Interviewer: What is the target, and where is the site?

Designer: It is cytoplasmic dynein light chain 1, a small eukaryotic hub protein. The site covers an acidic helix face, the N-terminal tail, and parts of neighbouring strands and a second helix.

Interviewer: The target sequence is MVDRKAVIKNADMSDDMQQDAIDCATQALEKYNIEKDIAAYIKKEFDKKYNPTWHCIVGRNFGSYVTHETKHFIYFYLGQVAILLFKSG

The starting binder, a nanobody, is QVQLVESGGGLVQPGRSLRLSCAASGYISKYKSFAWYRQAPGKQRELVASITSRGTTKYADSVKGRFTISRDNGKNTVYLQMNSLKPEDTAVYYCNVRYFDYWGQGTQVTVSS

Structure prediction before any mutation:
Amino acid sequence: MVDRKAVIKNADMSDDMQQDAIDCATQALEKYNIEKDIAAYIKKEFDKKYNPTWHCIVGRNFGSYVTHETKHFIYFYLGQVAILLFKSG
Amino acid sequence: QVQLVESGGGLVQPGRSLRLSCAASGYISKYKSFAWYRQAPGKQRELVASITSRGTTKYADSVKGRFTISRDNGKNTVYLQMNSLKPEDTAVYYCNVRYFDYWGQGTQVTVSS
Repeated sequence: MVDRKAVIKNADMSDDMQQDAIDCATQALEKYNIEKDIAAYIKKEFDKKYNPTWHCIVGRNFGSYVTHETKHFIYFYLGQVAILLFKSG
Repeated sequence: QVQLVESGGGLVQPGRSLRLSCAASGYISKYKSFAWYRQAPGKQRELVASITSRGTTKYADSVKGRFTISRDNGKNTVYLQMNSLKPEDTAVYYCNVRYFDYWGQGTQVTVSS
């Protein structure tokens, strides 16, 4: 069981959904090593609980420019990994 | 400001049980995830158990099957039920808002004959 710190860089999202995103990312990192698979796990869990359509990007240093639904966006670090998660469509 | 206060530690014989409590005060969202950590003298602090806002729990292998984390959101309290205690469980136990730097002062658990 790995101890990671979270840093929320930017969020337009309810407190419970932010916590769920961090917990979900923790589960993904425990299960997968490849960034694409980590992102797919998080996206699928959020589609299931909060309805489609979510998008997730996992990496280290990336730029992004996205349009998202109000209250459905978070960008955070979990350990050394950056995670962008938002709903659009 | 968030404050966490642990209680329920003590001296017990091997094979006995203890229940730790972590009372949270100040404004705490019922949606936070909590964890118990422990630190034995001369050792690094280790993550023992965690519970999400949804109630999903996880445990370190060394305590799995013996310890149970739970929460009562109505009382802003997190519990750690520790059964079948062993001398290697001797440590200061800390409550933590998981992923973030909010810690209690700790409660001592000593398991000895």

Numbering is sequential along each chain, with no antibody scheme. What do the outcomes rest on?

Designer: Both the complexes and the binding outcomes are computed, not measured.

Interviewer: Take p.Tyr59Gln in the binder's CDR2, where tyrosine only grazes target Met1. What happens?

Designer: It gives a predicted gain and becomes the working design. Glutamine also just grazes Met1, but the interface shifts. Binder Ser29 hydrogen-bonds to target Asp16, binder Arg98 forms a salt bridge with target Asp3, and binder Ser33 now bonds to target Gln19 through backbone. Binder Thr52 leaves target Asp23, and binder Tyr99 loses its backbone bond to target Ala6. The benefit seems indirect.

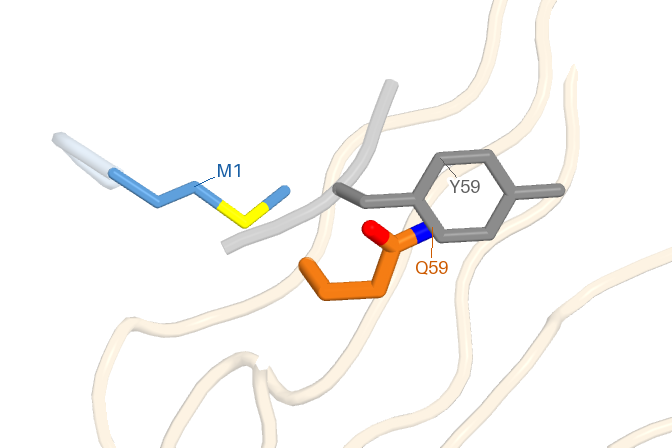
The p.Tyr59Gln mutation beside target Met1, with the old side chain gray, the new one orange and target residues blue. These views use one predicted model apiece and draw its polar contacts as dashes; a bond that most other predictions lack is treated as absent in the text.

Interviewer: In CDR3, Arg98 has that salt bridge and a backbone hydrogen bond with target Gln19. What about p.Arg98Lys?

Designer: The predicted loss is large, and no reliable complex emerges. Lysine keeps the charge, so arginine's reach or its broad guanidinium group probably matters.

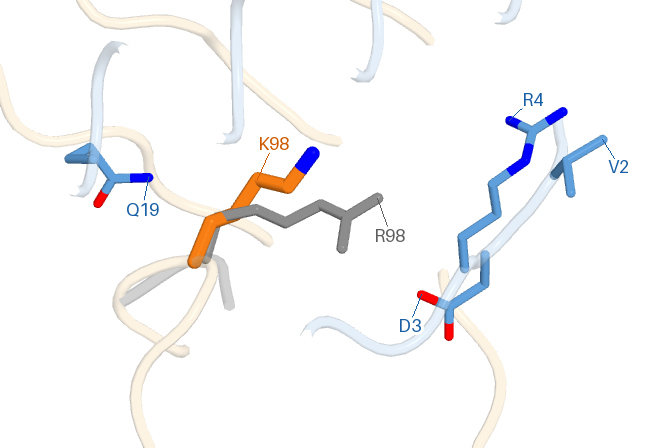
Overlay of p.Arg98Lys on the earlier pose, near target Asp3 and Gln19.

Interviewer: Binder Phe100 rests against target Ile8 and Gln19. How does p.Phe100Glu fare?

Designer: It is a far poorer predicted binder, with no convincing placement. Putting a carboxylate against hydrophobic Ile8 is likely costly.

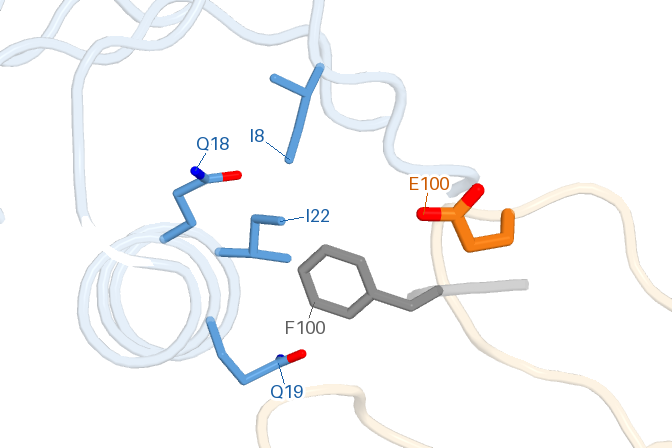
The p.Phe100Glu mutation among target Ile8, Gln19 and Ile22.

Interviewer: In CDR1, Lys32 makes a salt bridge with target Asp16. And p.Lys32Leu?

Designer: That is expected to reduce affinity sharply. The binding mode becomes uncertain, plausibly because leucine cannot pair with the acid.

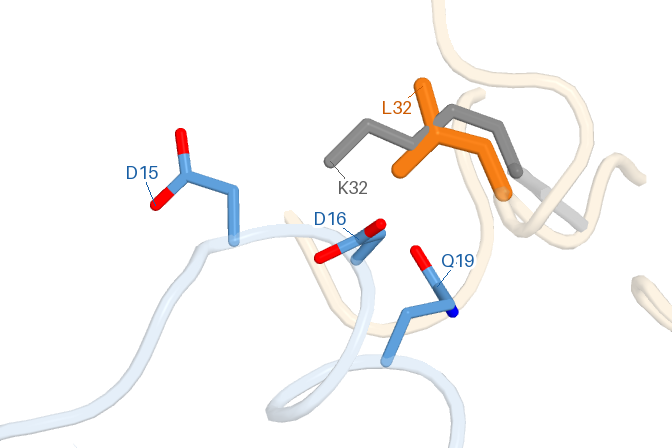
The p.Lys32Leu mutation near target Asp15, Asp16 and Gln19.

Interviewer: What if p.Phe100Val replaces the ring lying on target Ile8 and Gln19?

Designer: The predicted effect is strongly negative, without a dependable pose. Valine is hydrophobic, but perhaps too short to cover that surface.

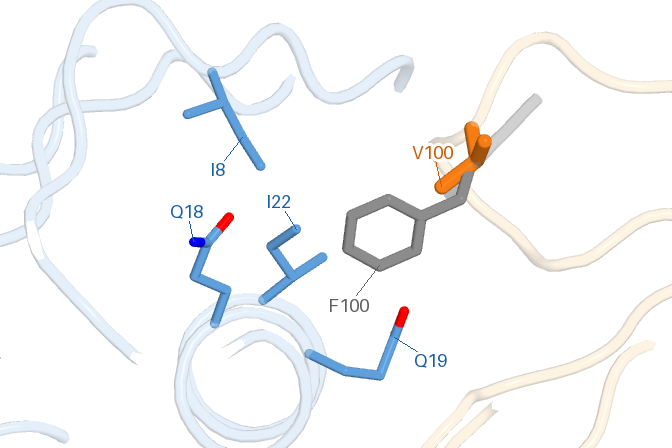
The p.Phe100Val mutation among target Ile8, Gln19 and Ile22.

Interviewer: Binder Gln59 scarcely meets target Met1. What does p.Gln59Met do?

Designer: It brings a predicted loss, so glutamine stays. Methionine touches Met1 just as lightly, and the contacts do not explain the difference.

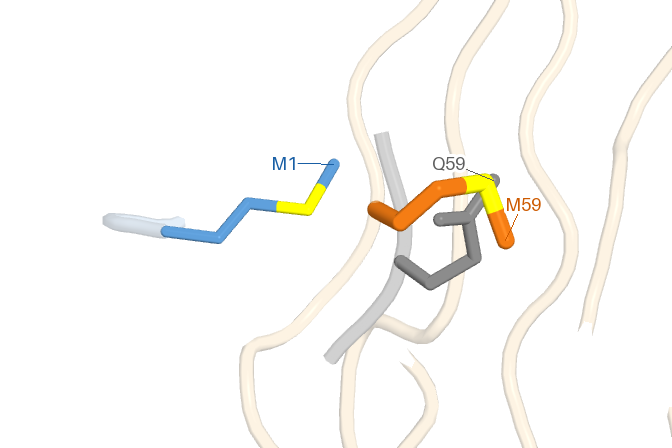
The p.Gln59Met mutation beside target Met1.

Interviewer: Tyr31 in CDR1 lies against target Asp16. How about p.Tyr31Lys?

Designer: This mutant is a poorer predicted binder. Lysine still lies on Asp16, without forming a salt bridge. Binder Thr52 regains target Asp23, but binder Arg98 loses its bridge to target Asp3, which may account for the cost.

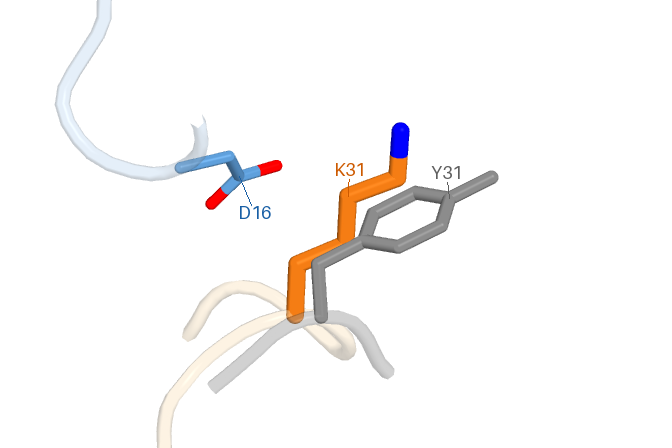
The p.Tyr31Lys mutation beside target Asp16.

Interviewer: And p.Phe100Ser, at the ring that contacts target Ile8 and Gln19?

Designer: A large predicted loss follows, and the binder cannot be placed with confidence. Small, polar serine presumably leaves the hydrophobic patch uncovered.

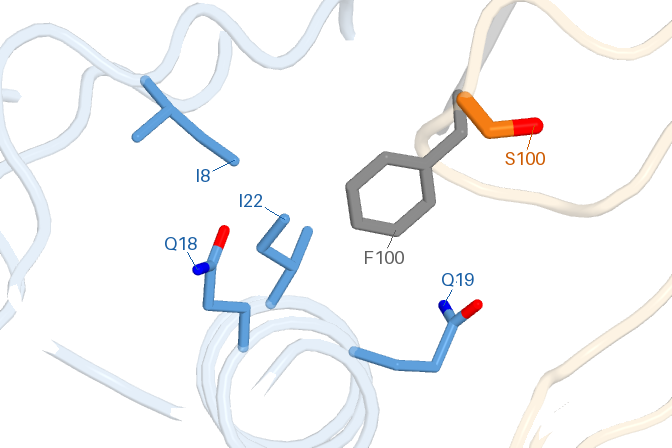
Overlay of p.Phe100Ser on the earlier pose, near target Ile8, Gln19 and Ile22.

Interviewer: Val97 in CDR3 only brushes target Gln19. What comes of p.Val97Gly?

Designer: It is expected to reduce affinity greatly, and yields no trustworthy complex. So slight a contact cannot explain that. Valine may support the loop's shape, which flexible glycine would loosen.

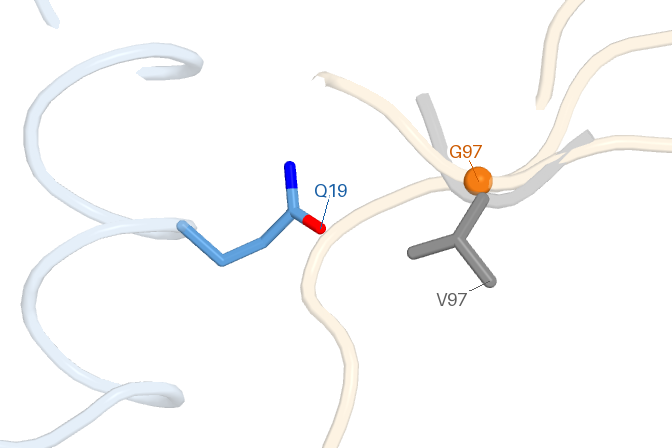
Overlay of p.Val97Gly on the earlier pose, near target Gln19.

Interviewer: What about p.Lys32Tyr, at the lysine paired with target Asp16?

Designer: It is a much poorer predicted binder, with its position unresolved. Tyrosine can donate a hydrogen bond but, like leucine, lacks the positive charge that seems needed here.

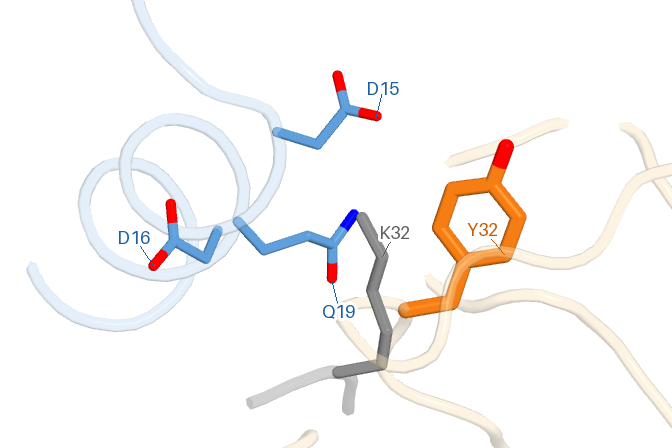
The p.Lys32Tyr mutation near target Asp15, Asp16 and Gln19.

Interviewer: Back at the valine that skims target Gln19, how does p.Val97Thr do?

Designer: The predicted effect is strongly negative, again with no credible pose. Threonine has nearly valine's shape, so hydrophobicity may matter too, perhaps for packing within the nanobody.

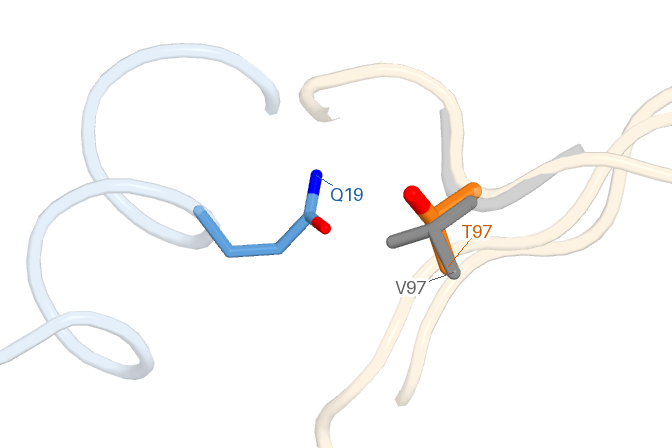
Overlay of p.Val97Thr on the earlier pose, near target Gln19.

Interviewer: Binder Ser33 hydrogen-bonds to target Asp23, and meets target Gln19 through packing and a backbone bond. What of p.Ser33Ala?

Designer: That is a predicted loss. Alanine keeps only the backbone bond, and binder Lys58 stops packing against target Glu30. New hydrogen bonds join binder Lys32 to target Gln19 and binder Ser53 to target Asp23, but apparently do not make up for the missing hydroxyl.

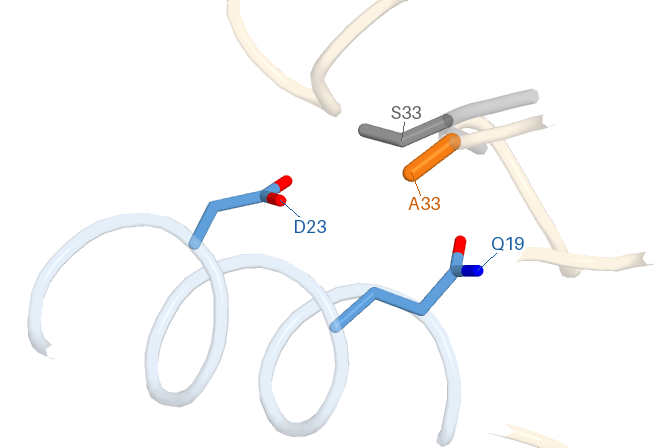
The p.Ser33Ala mutation near target Gln19 and Asp23.

Interviewer: And p.Arg98Thr, at the arginine linking to target Asp3 and Gln19?

Designer: The predicted loss is steep, leaving no clear binding mode. Threonine has neither the length nor the charge that Asp3 appears to call for.

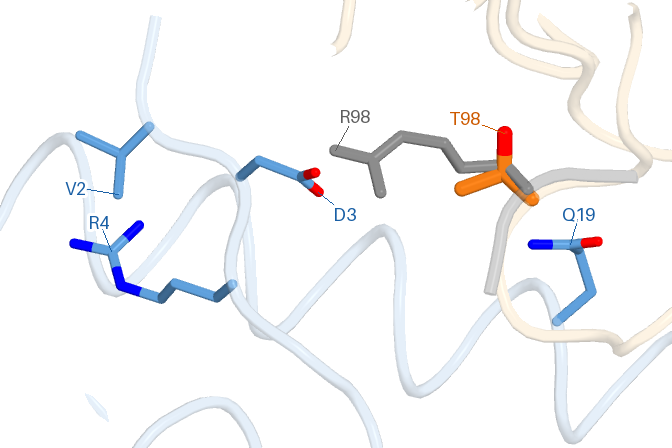
Overlay of p.Arg98Thr on the earlier pose, near target Asp3 and Gln19.

Interviewer: Ser50 in CDR2 has only a glancing contact with target Met1. What does p.Ser50Asp do?

Designer: It is expected to enhance affinity, and joins Gln59 in the working design. Aspartate hardly touches Met1 either, while binder Phe100 now also reaches target Ile22. A small change in seating could be responsible, though the local contacts offer no explanation.

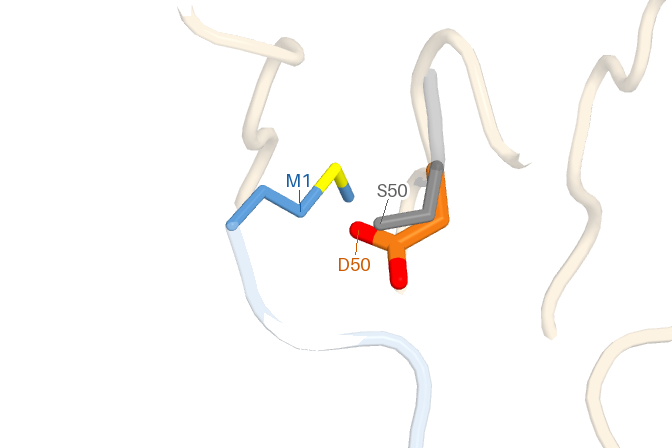
The p.Ser50Asp mutation beside target Met1.

Interviewer: So Phe100 now covers target Ile8, Gln19 and Ile22. How about p.Phe100Trp?

Designer: The predicted effect is negative. On the target, tryptophan keeps Ile8 and Gln19 and adds Asp15 and Gln18, but gives up Ile22. Binder Thr52 meets target Asp23, while binder Lys32 loses its salt bridge to target Asp16. The larger ring may push the binder out of its preferred fit.

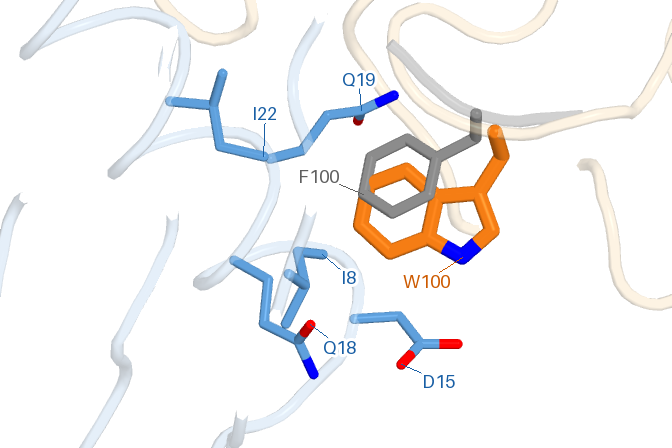
The p.Phe100Trp mutation among target Ile8, Asp15, Gln18, Gln19 and Ile22.

Interviewer: Tyr99 in CDR3 sits against target Ala6 and Ile22 and hydrogen-bonds to target Thr26. What happens with p.Tyr99Asn?

Designer: It is a far poorer predicted binder. On the target, asparagine keeps Ile22 and bonds to the backbone of Arg4 and Ala6, but loses Thr26. Binder Ser53 and Arg98 gain bonds to target Asp23 and Val2, respectively. However, Arg98 loses target Gln19, and binder Phe100 comes off target Ile8 and Gln19. The tyrosine probably helps position its neighbours.

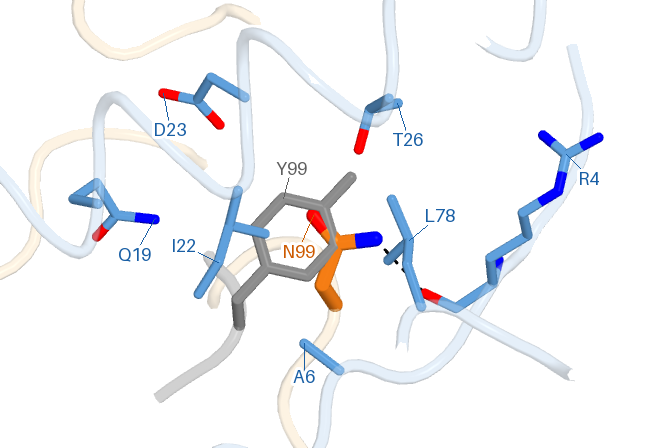
The p.Tyr99Asn mutation near target Arg4, Ala6, Ile22 and Thr26.

Interviewer: What about p.Tyr99Lys, at the same contacts with target Ala6, Ile22 and Thr26?

Designer: It is expected to reduce affinity severely, and no reliable arrangement appears. A flexible, charged chain likely suits this largely nonpolar spot poorly.

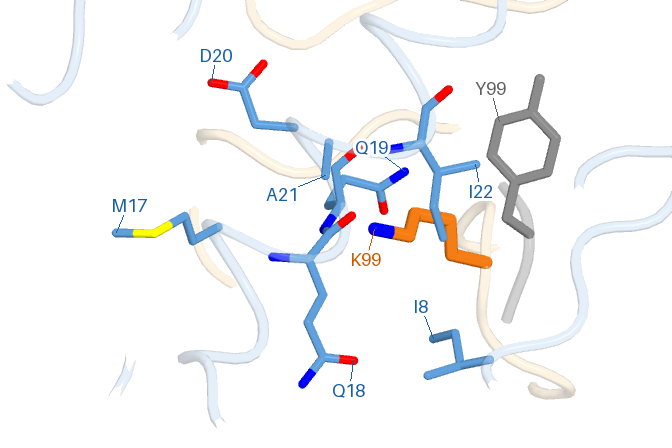
Overlay of p.Tyr99Lys on the earlier pose, near target Ile8, Gln19 and Ile22.

Interviewer: And p.Tyr31Arg, where tyrosine leans on target Asp16?

Designer: Predicted binding is essentially unchanged, and the working design keeps tyrosine. Arginine leans on Asp16 too. Since lysine does worse, a flat group may count for more here than charge.

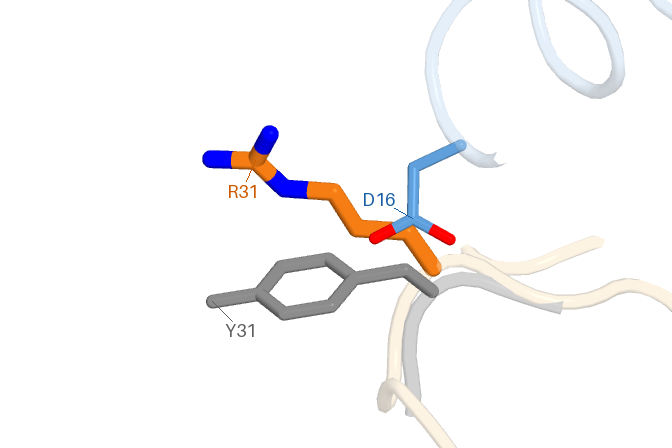
The p.Tyr31Arg mutation beside target Asp16.

Interviewer: How does p.Tyr99Arg fare, replacing the ring against target Ala6 and Ile22 and its bond to target Thr26?

Designer: It produces a large predicted loss, with no well-defined complex. Even a long side chain with a flat tip seems unable to stand in for the neutral aromatic ring.

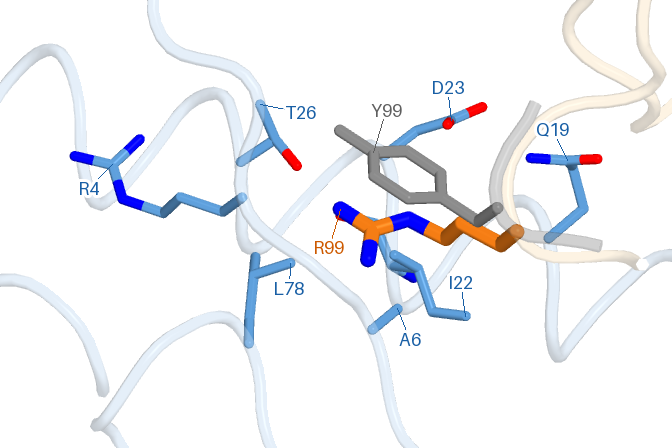
Overlay of p.Tyr99Arg on the earlier pose, near target Ala6, Ile22 and Thr26.

Interviewer: Which design is best overall?

Designer: The one carrying p.Ser50Asp/p.Tyr59Gln. It is a far better predicted binder than the start, and its interface is modelled with moderate confidence. Its sequence is QVQLVESGGGLVQPGRSLRLSCAASGYISKYKSFAWYRQAPGKQRELVADITSRGTTKQADSVKGRFTISRDNGKNTVYLQMNSLKPEDTAVYYCNVRYFDYWGQGTQVTVSS

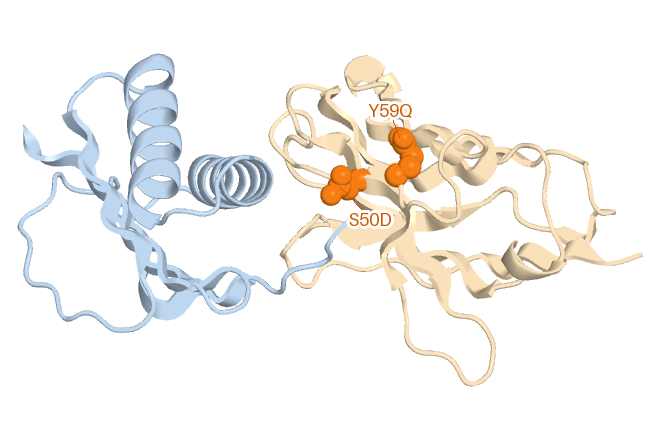
The final complex, with the target pale blue, the binder pale orange and the side chains from p.Ser50Asp/p.Tyr59Gln as orange spheres.

Interviewer: What does this target want from a binder?

Designer: The predictions favor an aromatic pair in CDR3: Tyr99 against target Ala6 and Ile22, bonded to target Thr26, and Phe100 over target Ile8, Gln19 and Ile22. Hydrophobic Val97 probably supports that loop.

Around this core, they favor partners for the target's acids: binder Arg98 for Asp3, binder Lys32 for Asp16, and the hydroxyl of binder Ser33 for Asp23. The model also pairs binder Arg54 with target Asp20 and Glu45, and binder Lys58 with target Glu30, while framework Tyr37 and Leu47 hold the target's tail, though no mutant tests those four. At the binder's edge, Asp50 and Gln59 are preferred, apparently for indirect reasons, and position 31 accepts tyrosine or arginine.

The predictions argue against shrinking or charging the aromatic pair, enlarging Phe100, neutralizing Lys32 or Arg98, and assuming that similar residues, such as lysine and arginine or threonine and valine, are interchangeable.